# Side-chain choices in a minibinder against THEM4

The starting design is a helical minibinder of 85 residues that lays its first helix across β-strands of the acyl-coenzyme A thioesterase THEM4 from Myxococcota. All structures and outcomes described here are computed predictions, not experimental measurements.

Target sequence: MADLEPNPFGPDQPCFGCNPDHPIGFHLRFVREGDEVVTRFTPGEQYQGPPGIMHGGLVTTLADEVAAWAVIGLLDRFGFTASLQVRLHGPVRIGVEVEGRGSITRHTSRVAHVAVRLAQGGVDTLSGEFVFAILDQAGAERLLGGPLPEAWRRFSRPPT

Starting sequence: KVHLSEFTIQVIVSDAIEEYLEKGLDLEELREAAVELLMKYGGLSRSIAEEYADEVAEIIYDIMEESDDADEAFDEIMEEVRKIF

Predicted starting complex, target first:
Amino acid sequence: MADLEPNPFGPDQPCFGCNPDHPIGFHLRFVREGDEVVTRFTPGEQYQGPPGIMHGGLVTTLADEVAAWAVIGLLDRFGFTASLQVRLHGPVRIGVEVEGRGSITRHTSRVAHVAVRLAQGGVDTLSGEFVFAILDQAGAERLLGGPLPEAWRRFSRPPT
Amino acid sequence: KVHLSEFTIQVIVSDAIEEYLEKGLDLEELREAAVELLMKYGGLSRSIAEEYADEVAEIIYDIMEESDDADEAFDEIMEEVRKIF
Repeated sequence: MADLEPNPFGPDQPCFGCNPDHPIGFHLRFVREGDEVVTRFTPGEQYQGPPGIMHGGLVTTLADEVAAWAVIGLLDRFGFTASLQVRLHGPVRIGVEVEGRGSITRHTSRVAHVAVRLAQGGVDTLSGEFVFAILDQAGAERLLGGPLPEAWRRFSRPPT
Repeated sequence: KVHLSEFTIQVIVSDAIEEYLEKGLDLEELREAAVELLMKYGGLSRSIAEEYADEVAEIIYDIMEESDDADEAFDEIMEEVRKIF
């Protein structure tokens, strides 16, 4: 088990999920355990939907970040979410630690399929499949409408 | 005409090529794989997916059958399939 680099994209990156200084974000940190990335997160009251229960859309945002970090941490790539499917098996309770795990189920140089599971107290609350497009630098720059910051270029697929 | 994003097309083409290589699909089998992928990732109804799957499968099949390099084949296939959508 080894800690993954906590902010490989630099201090100016805007990510809600993993920027440690995001004013309202999740501040997620990841470790690698074999073929999985793992995070632990205790949802605060600011993330409620129903009373005492994390908003289902924010649960999905948490899962998407776990999936993205499987691509970052296991493949050394940044992927753009192309598709996601989730099943919410039960409520995610505010103030109770969530364990998130992500693993690569299959990939090519251009696409990654990621399985995600979230659990509280050993009980599954979400399972999902996330699919990422992995772009080269030119493709990513076209999407963004400008140059990639230097820290992000490390994770771009080499041109063919 | 149906519009699919570059991301969607990339996923469909990549997964179709992978299945072609892994299972040795013939053209009709590849067409059926394309229908399923267009439905799953493109969000298309079966009837609309069937309209587009013939051309998508023919592009993939023809280029893959003549190619020695899957990465170069992928780029050629993307160039042609992108024109459809």

On helix 1, the binder's Phe7 and Val11 cover a hydrophobic patch that includes the target's Phe80, Val111, Val131 and Ala133. Beside them, Gln10 hydrogen-bonds to the target backbone, while Asp15 and Glu18 pair with target Arg106. Helix 2 contributes Lys40 and Tyr41, and helix 4 gathers Asp71, Phe74 and Asp75 around target Arg110.

## 1. Position 15

The first swap is glutamate in place of Asp15, which forms a salt bridge with target Arg106 and a hydrogen bond with His113. The glutamate form is predicted to grip the target more tightly and becomes the best design so far. Both interactions persist, while binder Glu6 gains a salt bridge to target Arg142 and binder Val11 reaches target Ala133. The longer side chain may let the helix settle more comfortably.

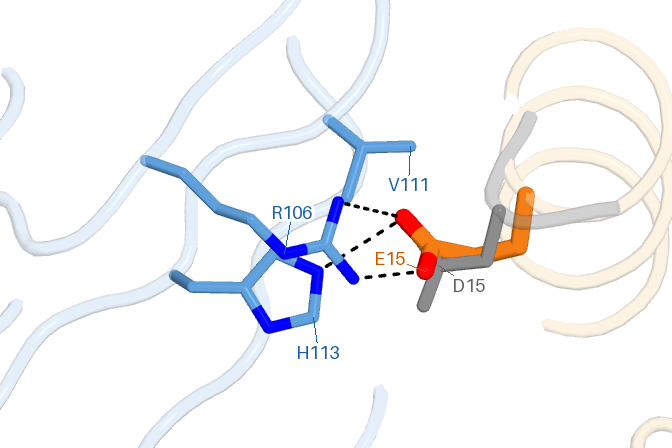
Glutamate (orange) in place of Asp15 (gray), with target Arg106, Val111 and His113 (blue). Dashes in these pictures mark polar contacts in a single prediction; some don't hold up in repeat predictions, and the text doesn't count them.

## 2. Positions 11 and 15

This trial puts leucine in place of Val11, which rests on target Val131 and Ala133, and aspartate in place of Glu15, the partner of target Arg106 and His113. With these swaps, the binder is expected to bind far less avidly. No reliable placement emerges. Since aspartate merely restores the starting residue, leucine's bulk is the likely cause.

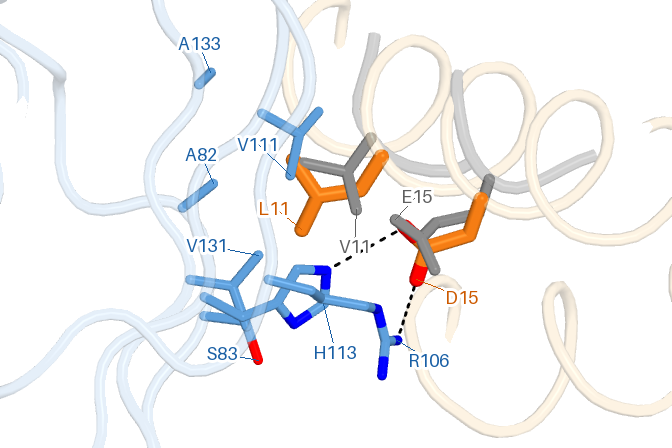
Leucine in place of Val11 and aspartate in place of Glu15, with target Arg106, His113, Val131 and Ala133.

## 3. Position 18

Asparagine goes in place of Glu18, which now lies against target Thr108. Predicted affinity is essentially unaltered, and the swap is not kept. Asparagine makes the same contact, suggesting that the charge is dispensable.

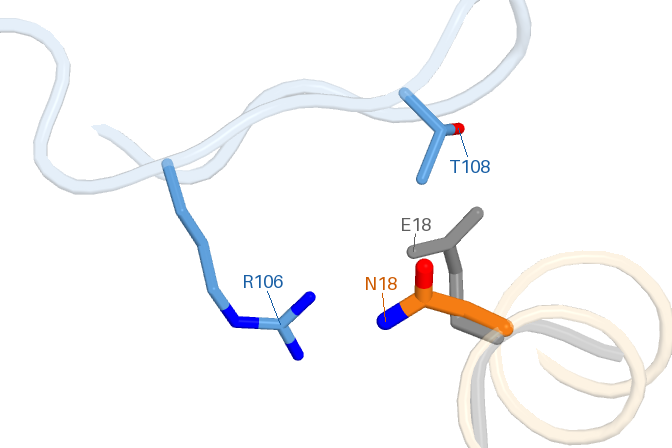
Asparagine in place of Glu18, with target Arg106 and Thr108.

## 4. Position 11

Phenylalanine goes in place of Val11, over target Val131 and Ala133. In this variant, the modelled bond with the target is far weaker than in the best design so far. Its position on the target is uncertain, probably because the ring cannot fit between helix and strands.

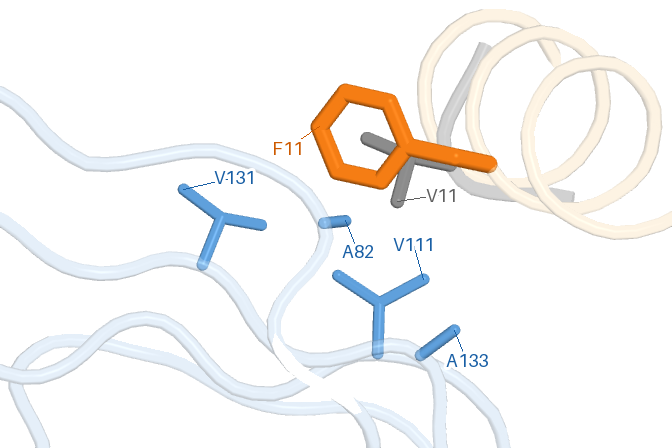
Phenylalanine in place of Val11, with target Ala82, Val111, Val131 and Ala133.

## 5. Positions 11 and 71

Tryptophan in place of Val11, on that same patch, accompanies alanine in place of Asp71, which has a backbone hydrogen bond with target Arg110. This form is predicted to grip far less tightly. It has no dependable bound structure. Crowding at position 11 is again plausible, although the swaps are not separated.

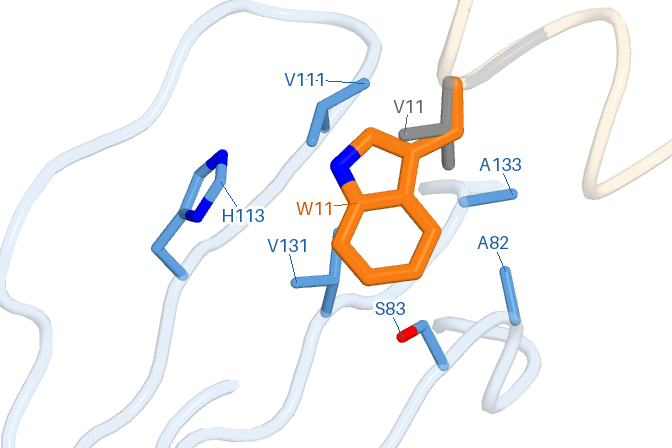
Tryptophan in place of Val11, overlaid on the earlier design's pose, with target Val111, Val131 and Ala133.

## 6. Positions 10, 58 and 75

The swaps are glutamate in place of Gln10, glutamine in place of Glu58 and asparagine in place of Asp75. Gln10 hydrogen-bonds to the backbone of target Arg110 and Ile134, Glu58 has no lasting contact, and Asp75 pairs with Arg110. With all three, the binder is expected to bind far less avidly. The complex is poorly defined. Glutamate's inability to donate a hydrogen bond could be responsible, as could the removal of Asp75's charge.

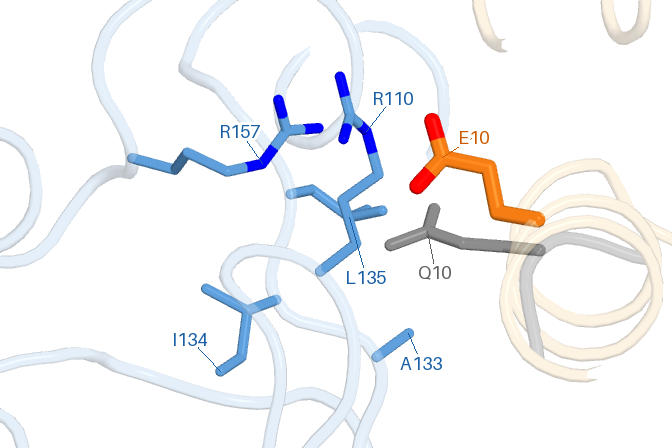
Glutamate in place of Gln10, with target Arg110, Ala133 and Ile134.

## 7. Position 71

Serine goes in place of Asp71, linked to target Arg110 by a backbone hydrogen bond. Computed affinity is about the same, and aspartate stays. Serine also hydrogen-bonds to Arg110, so a small polar residue seems sufficient here.

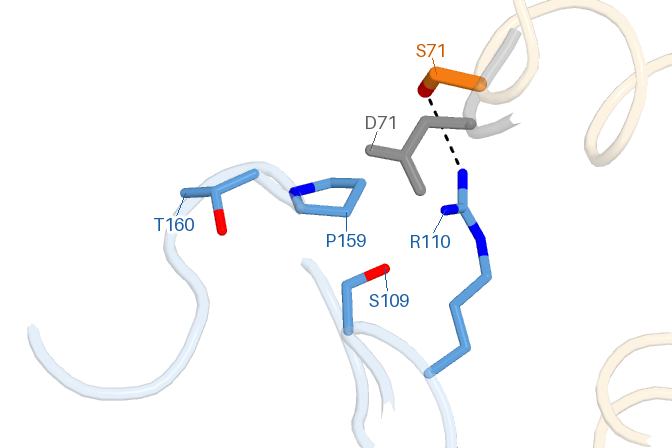
Serine in place of Asp71, with target Ser109, Arg110 and Pro159.

## 8. Positions 10, 15 and 71

This trial combines tyrosine in place of Gln10, valine in place of Glu15 and leucine in place of Asp71. The old residues engage the target's backbone, its Arg106 and His113, and its Arg110, respectively. The modelled bond is about as strong as in the best design so far, which is retained. Tyr10 keeps the backbone hydrogen bond to target Ile134 and lies against Arg110, Ala133 and Leu135. Val15 only grazes target Val111, but Leu71 meets target Pro159 and binder Glu18 takes over the bond to His113. These gains may offset the lost salt bridges.

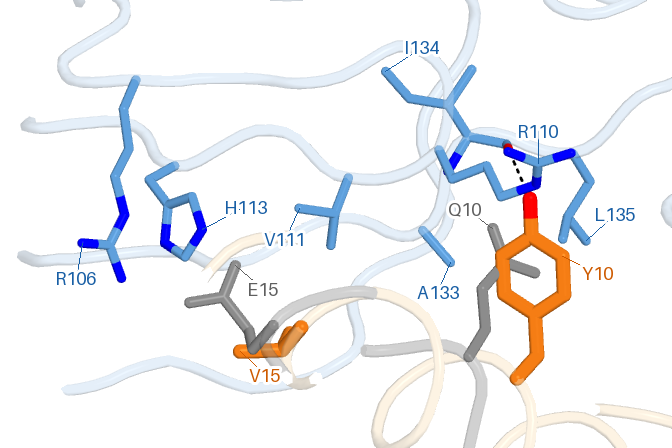
Tyrosine in place of Gln10 and valine in place of Glu15, with target Arg106, Val111, His113 and Ile134.

## 9. Positions 7, 41 and 74

Leucine goes in place of Phe7, methionine in place of Tyr41 and lysine in place of Phe74. On the target, Phe7 touches Phe80, Ala133, Leu135 and Leu143, Tyr41 touches Ser83 and Val131, and Phe74 touches Arg110. This form is predicted to grip less tightly. Leu7 trades target Leu143 for Ala82, Met41 scarcely reaches its partners, and Lys74 brings positive charge beside Arg110. Looser packing and repulsion may both contribute.

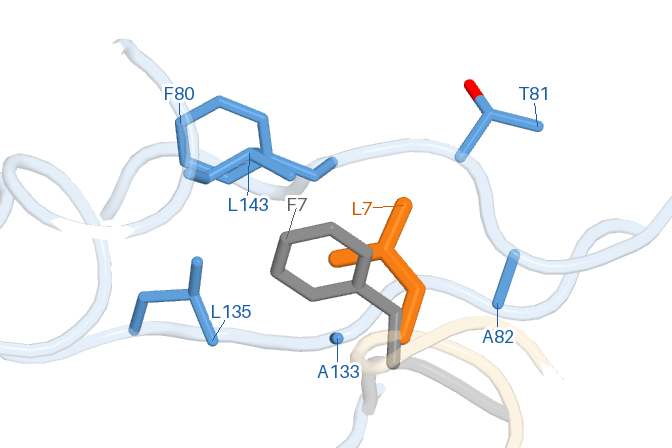
Leucine in place of Phe7, with target Phe80, Ala82, Leu135 and Leu143.

## 10. Positions 10, 11 and 74

The swaps are methionine in place of Gln10, isoleucine in place of Val11 and tyrosine in place of Phe74. The originals contact the target's backbone, its Val131 and Ala133, and its Arg110, respectively. The binder is expected to bind far less avidly. It cannot be placed with confidence. Lost hydrogen bonding at position 10 and extra bulk at 11 are both candidate causes.

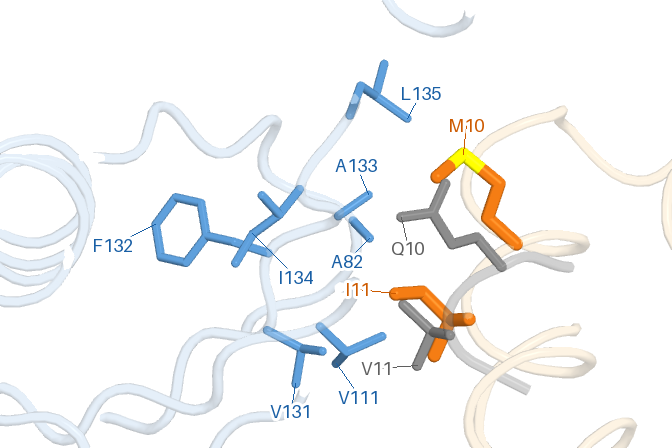
Methionine in place of Gln10 and isoleucine in place of Val11, with target Val131, Ala133 and Ile134.

## 11. Positions 7 and 18

Isoleucine goes in place of Phe7, on the hydrophobic patch, and histidine in place of Glu18, beside target Thr108. Predicted affinity improves, and both swaps are carried forward. Ile7 contacts target Phe80, Ala82, Ala133 and Leu143, while His18 hydrogen-bonds to target Arg106. Binder Gln10 and Arg82 also gain contact with target Leu135 and Arg142, respectively. Either swap could account for the gain.

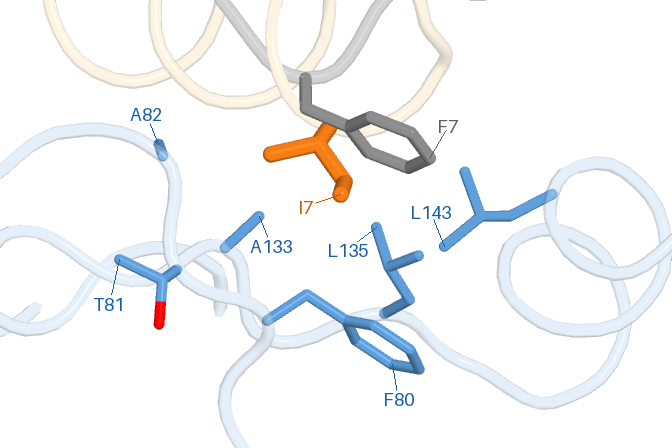
Isoleucine in place of Phe7, with target Phe80, Ala82, Ala133 and Leu143.

## 12. Positions 14, 34 and 67

Glycine in place of Ser14 comes with valine in place of Ala34 and tyrosine in place of Ser67. Only Ser14 has a steady contact, a hydrogen bond to target Thr108. The modelled bond with the target is stronger than in the best design so far, and all three are kept. Gly14 brushes target Val111, while the other two still lack steady contacts. Binder Glu15 now touches Val111 too, hinting at a closer approach, but the contacts do not clearly explain the gain.

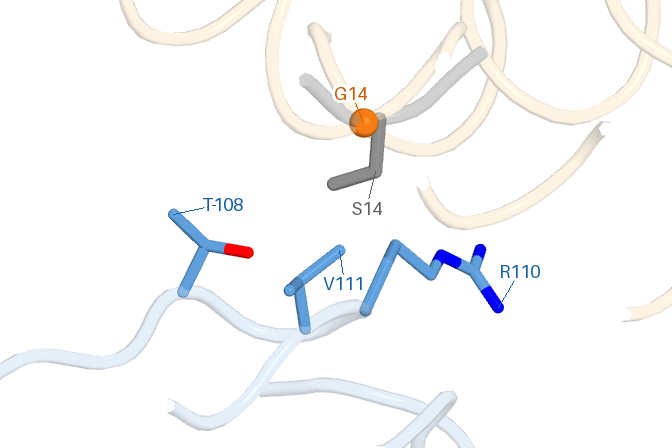
Glycine in place of Ser14, with target Thr108, Arg110 and Val111.

## 13. Positions 71 and 74

Serine goes in place of Asp71, now engaging target Ser109, Arg110 and Pro159, and aspartate in place of Phe74, which leans on Arg110. This form is predicted to grip less tightly. Ser71 has only a backbone hydrogen bond with target Thr160, while Asp74 pairs with Arg110. The new salt bridge apparently cannot replace the ring, Asp71's contacts, or both. Serine is neutral in trial 7, but Asp71 does less there.

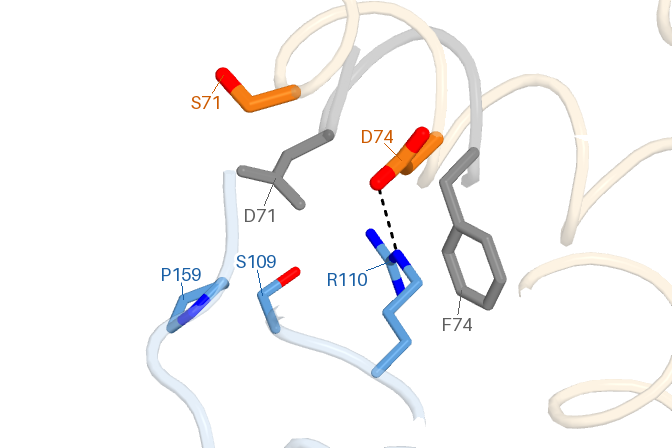
Serine in place of Asp71 and aspartate in place of Phe74, with target Ser109, Arg110 and Pro159.

## 14. Positions 10 and 15

Leucine goes in place of both Gln10, bonded to the target backbone, and Glu15, bonded to target Arg106 and His113. The binder is expected to bind far less avidly. The leucines touch target Ala133 and Val111, respectively, but the polar bonds vanish, and binder Asp75 loses its bridge to target Arg110. Hydrophobic contact alone seems a poor substitute.

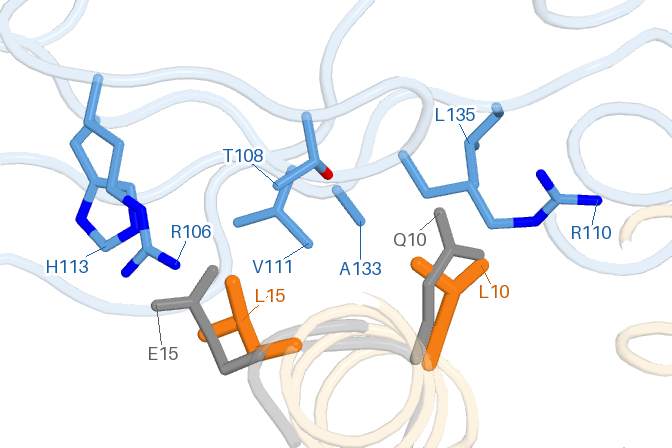
Leucine in place of Gln10 and Glu15, with target Arg106, Arg110, Val111 and Ala133.

## 15. Positions 6, 15 and 71

The swaps are tyrosine in place of Glu6, phenylalanine in place of Glu15 and threonine in place of Asp71. These acids pair with target Arg142, Arg106 and Arg110, respectively. Predicted affinity is severely compromised. No trustworthy binding arrangement appears, plausibly because charge pairing is removed across the site.

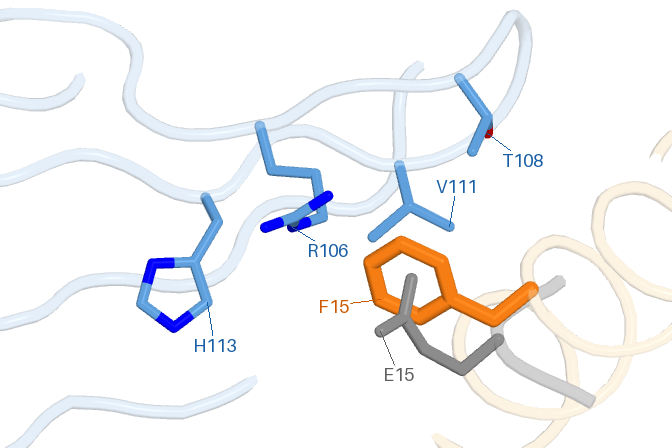
Phenylalanine in place of Glu15, with target Arg106, Val111 and His113.

## 16. Position 15

Proline goes in place of Glu15, which contacts target Arg106, Val111 and His113. The computed bond is far weaker than in the best design so far. Pro15 only skims Val111 and loses both polar partners; it may also distort helix 1.

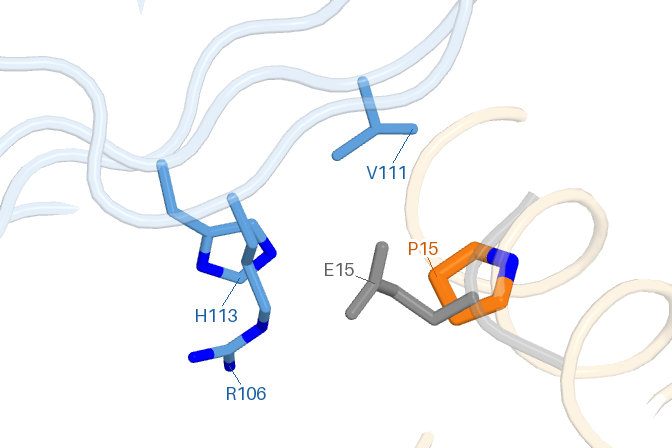
Proline in place of Glu15, with target Arg106, Val111 and His113.

## What THEM4 wants from a binder

The best design overall comes from trial 12 and is predicted to bind far better than the start, with a confidently modelled interface. It carries Ile7, Gly14, Glu15, His18, Val34 and Tyr67.

Final sequence: KVHLSEITIQVIVGEAIHEYLEKGLDLEELREAVVELLMKYGGLSRSIAEEYADEVAEIIYDIMEEYDDADEAFDEIMEEVRKIF

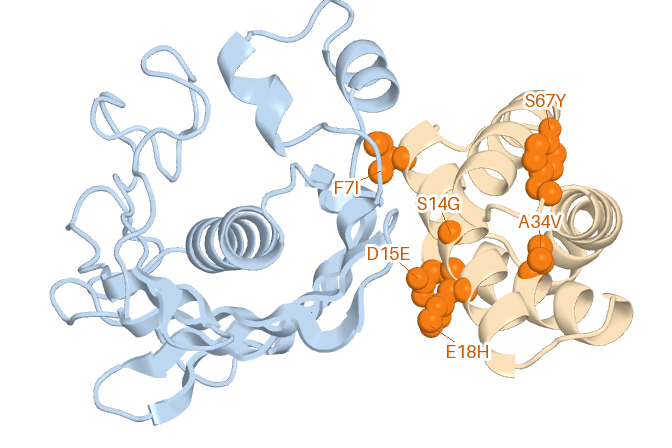
The final complex, with the target pale blue, the binder pale orange and side chains that differ from the start as orange spheres.

The predictions favor a helix 1 with compact hydrophobic residues against the target's strands: isoleucine at 7 and, especially, valine at 11. Position 10 prefers a side chain that hydrogen-bonds to the target backbone, as glutamine and tyrosine do. Glutamate suits position 15, beside target Arg106 and His113, although valine is tolerated alongside other swaps. Position 18 accepts several polar residues, and glycine at 14 is favored only as part of a group.

Around this core, the predictions favor binder Glu6 at target Arg142, Tyr41 on target Val131, and Asp71, Phe74 and Asp75 around target Arg110. They disfavor enlarging Val11, proline at 15 and removing several polar anchors together. Less certainly, they also disfavor a charged residue in place of Phe74.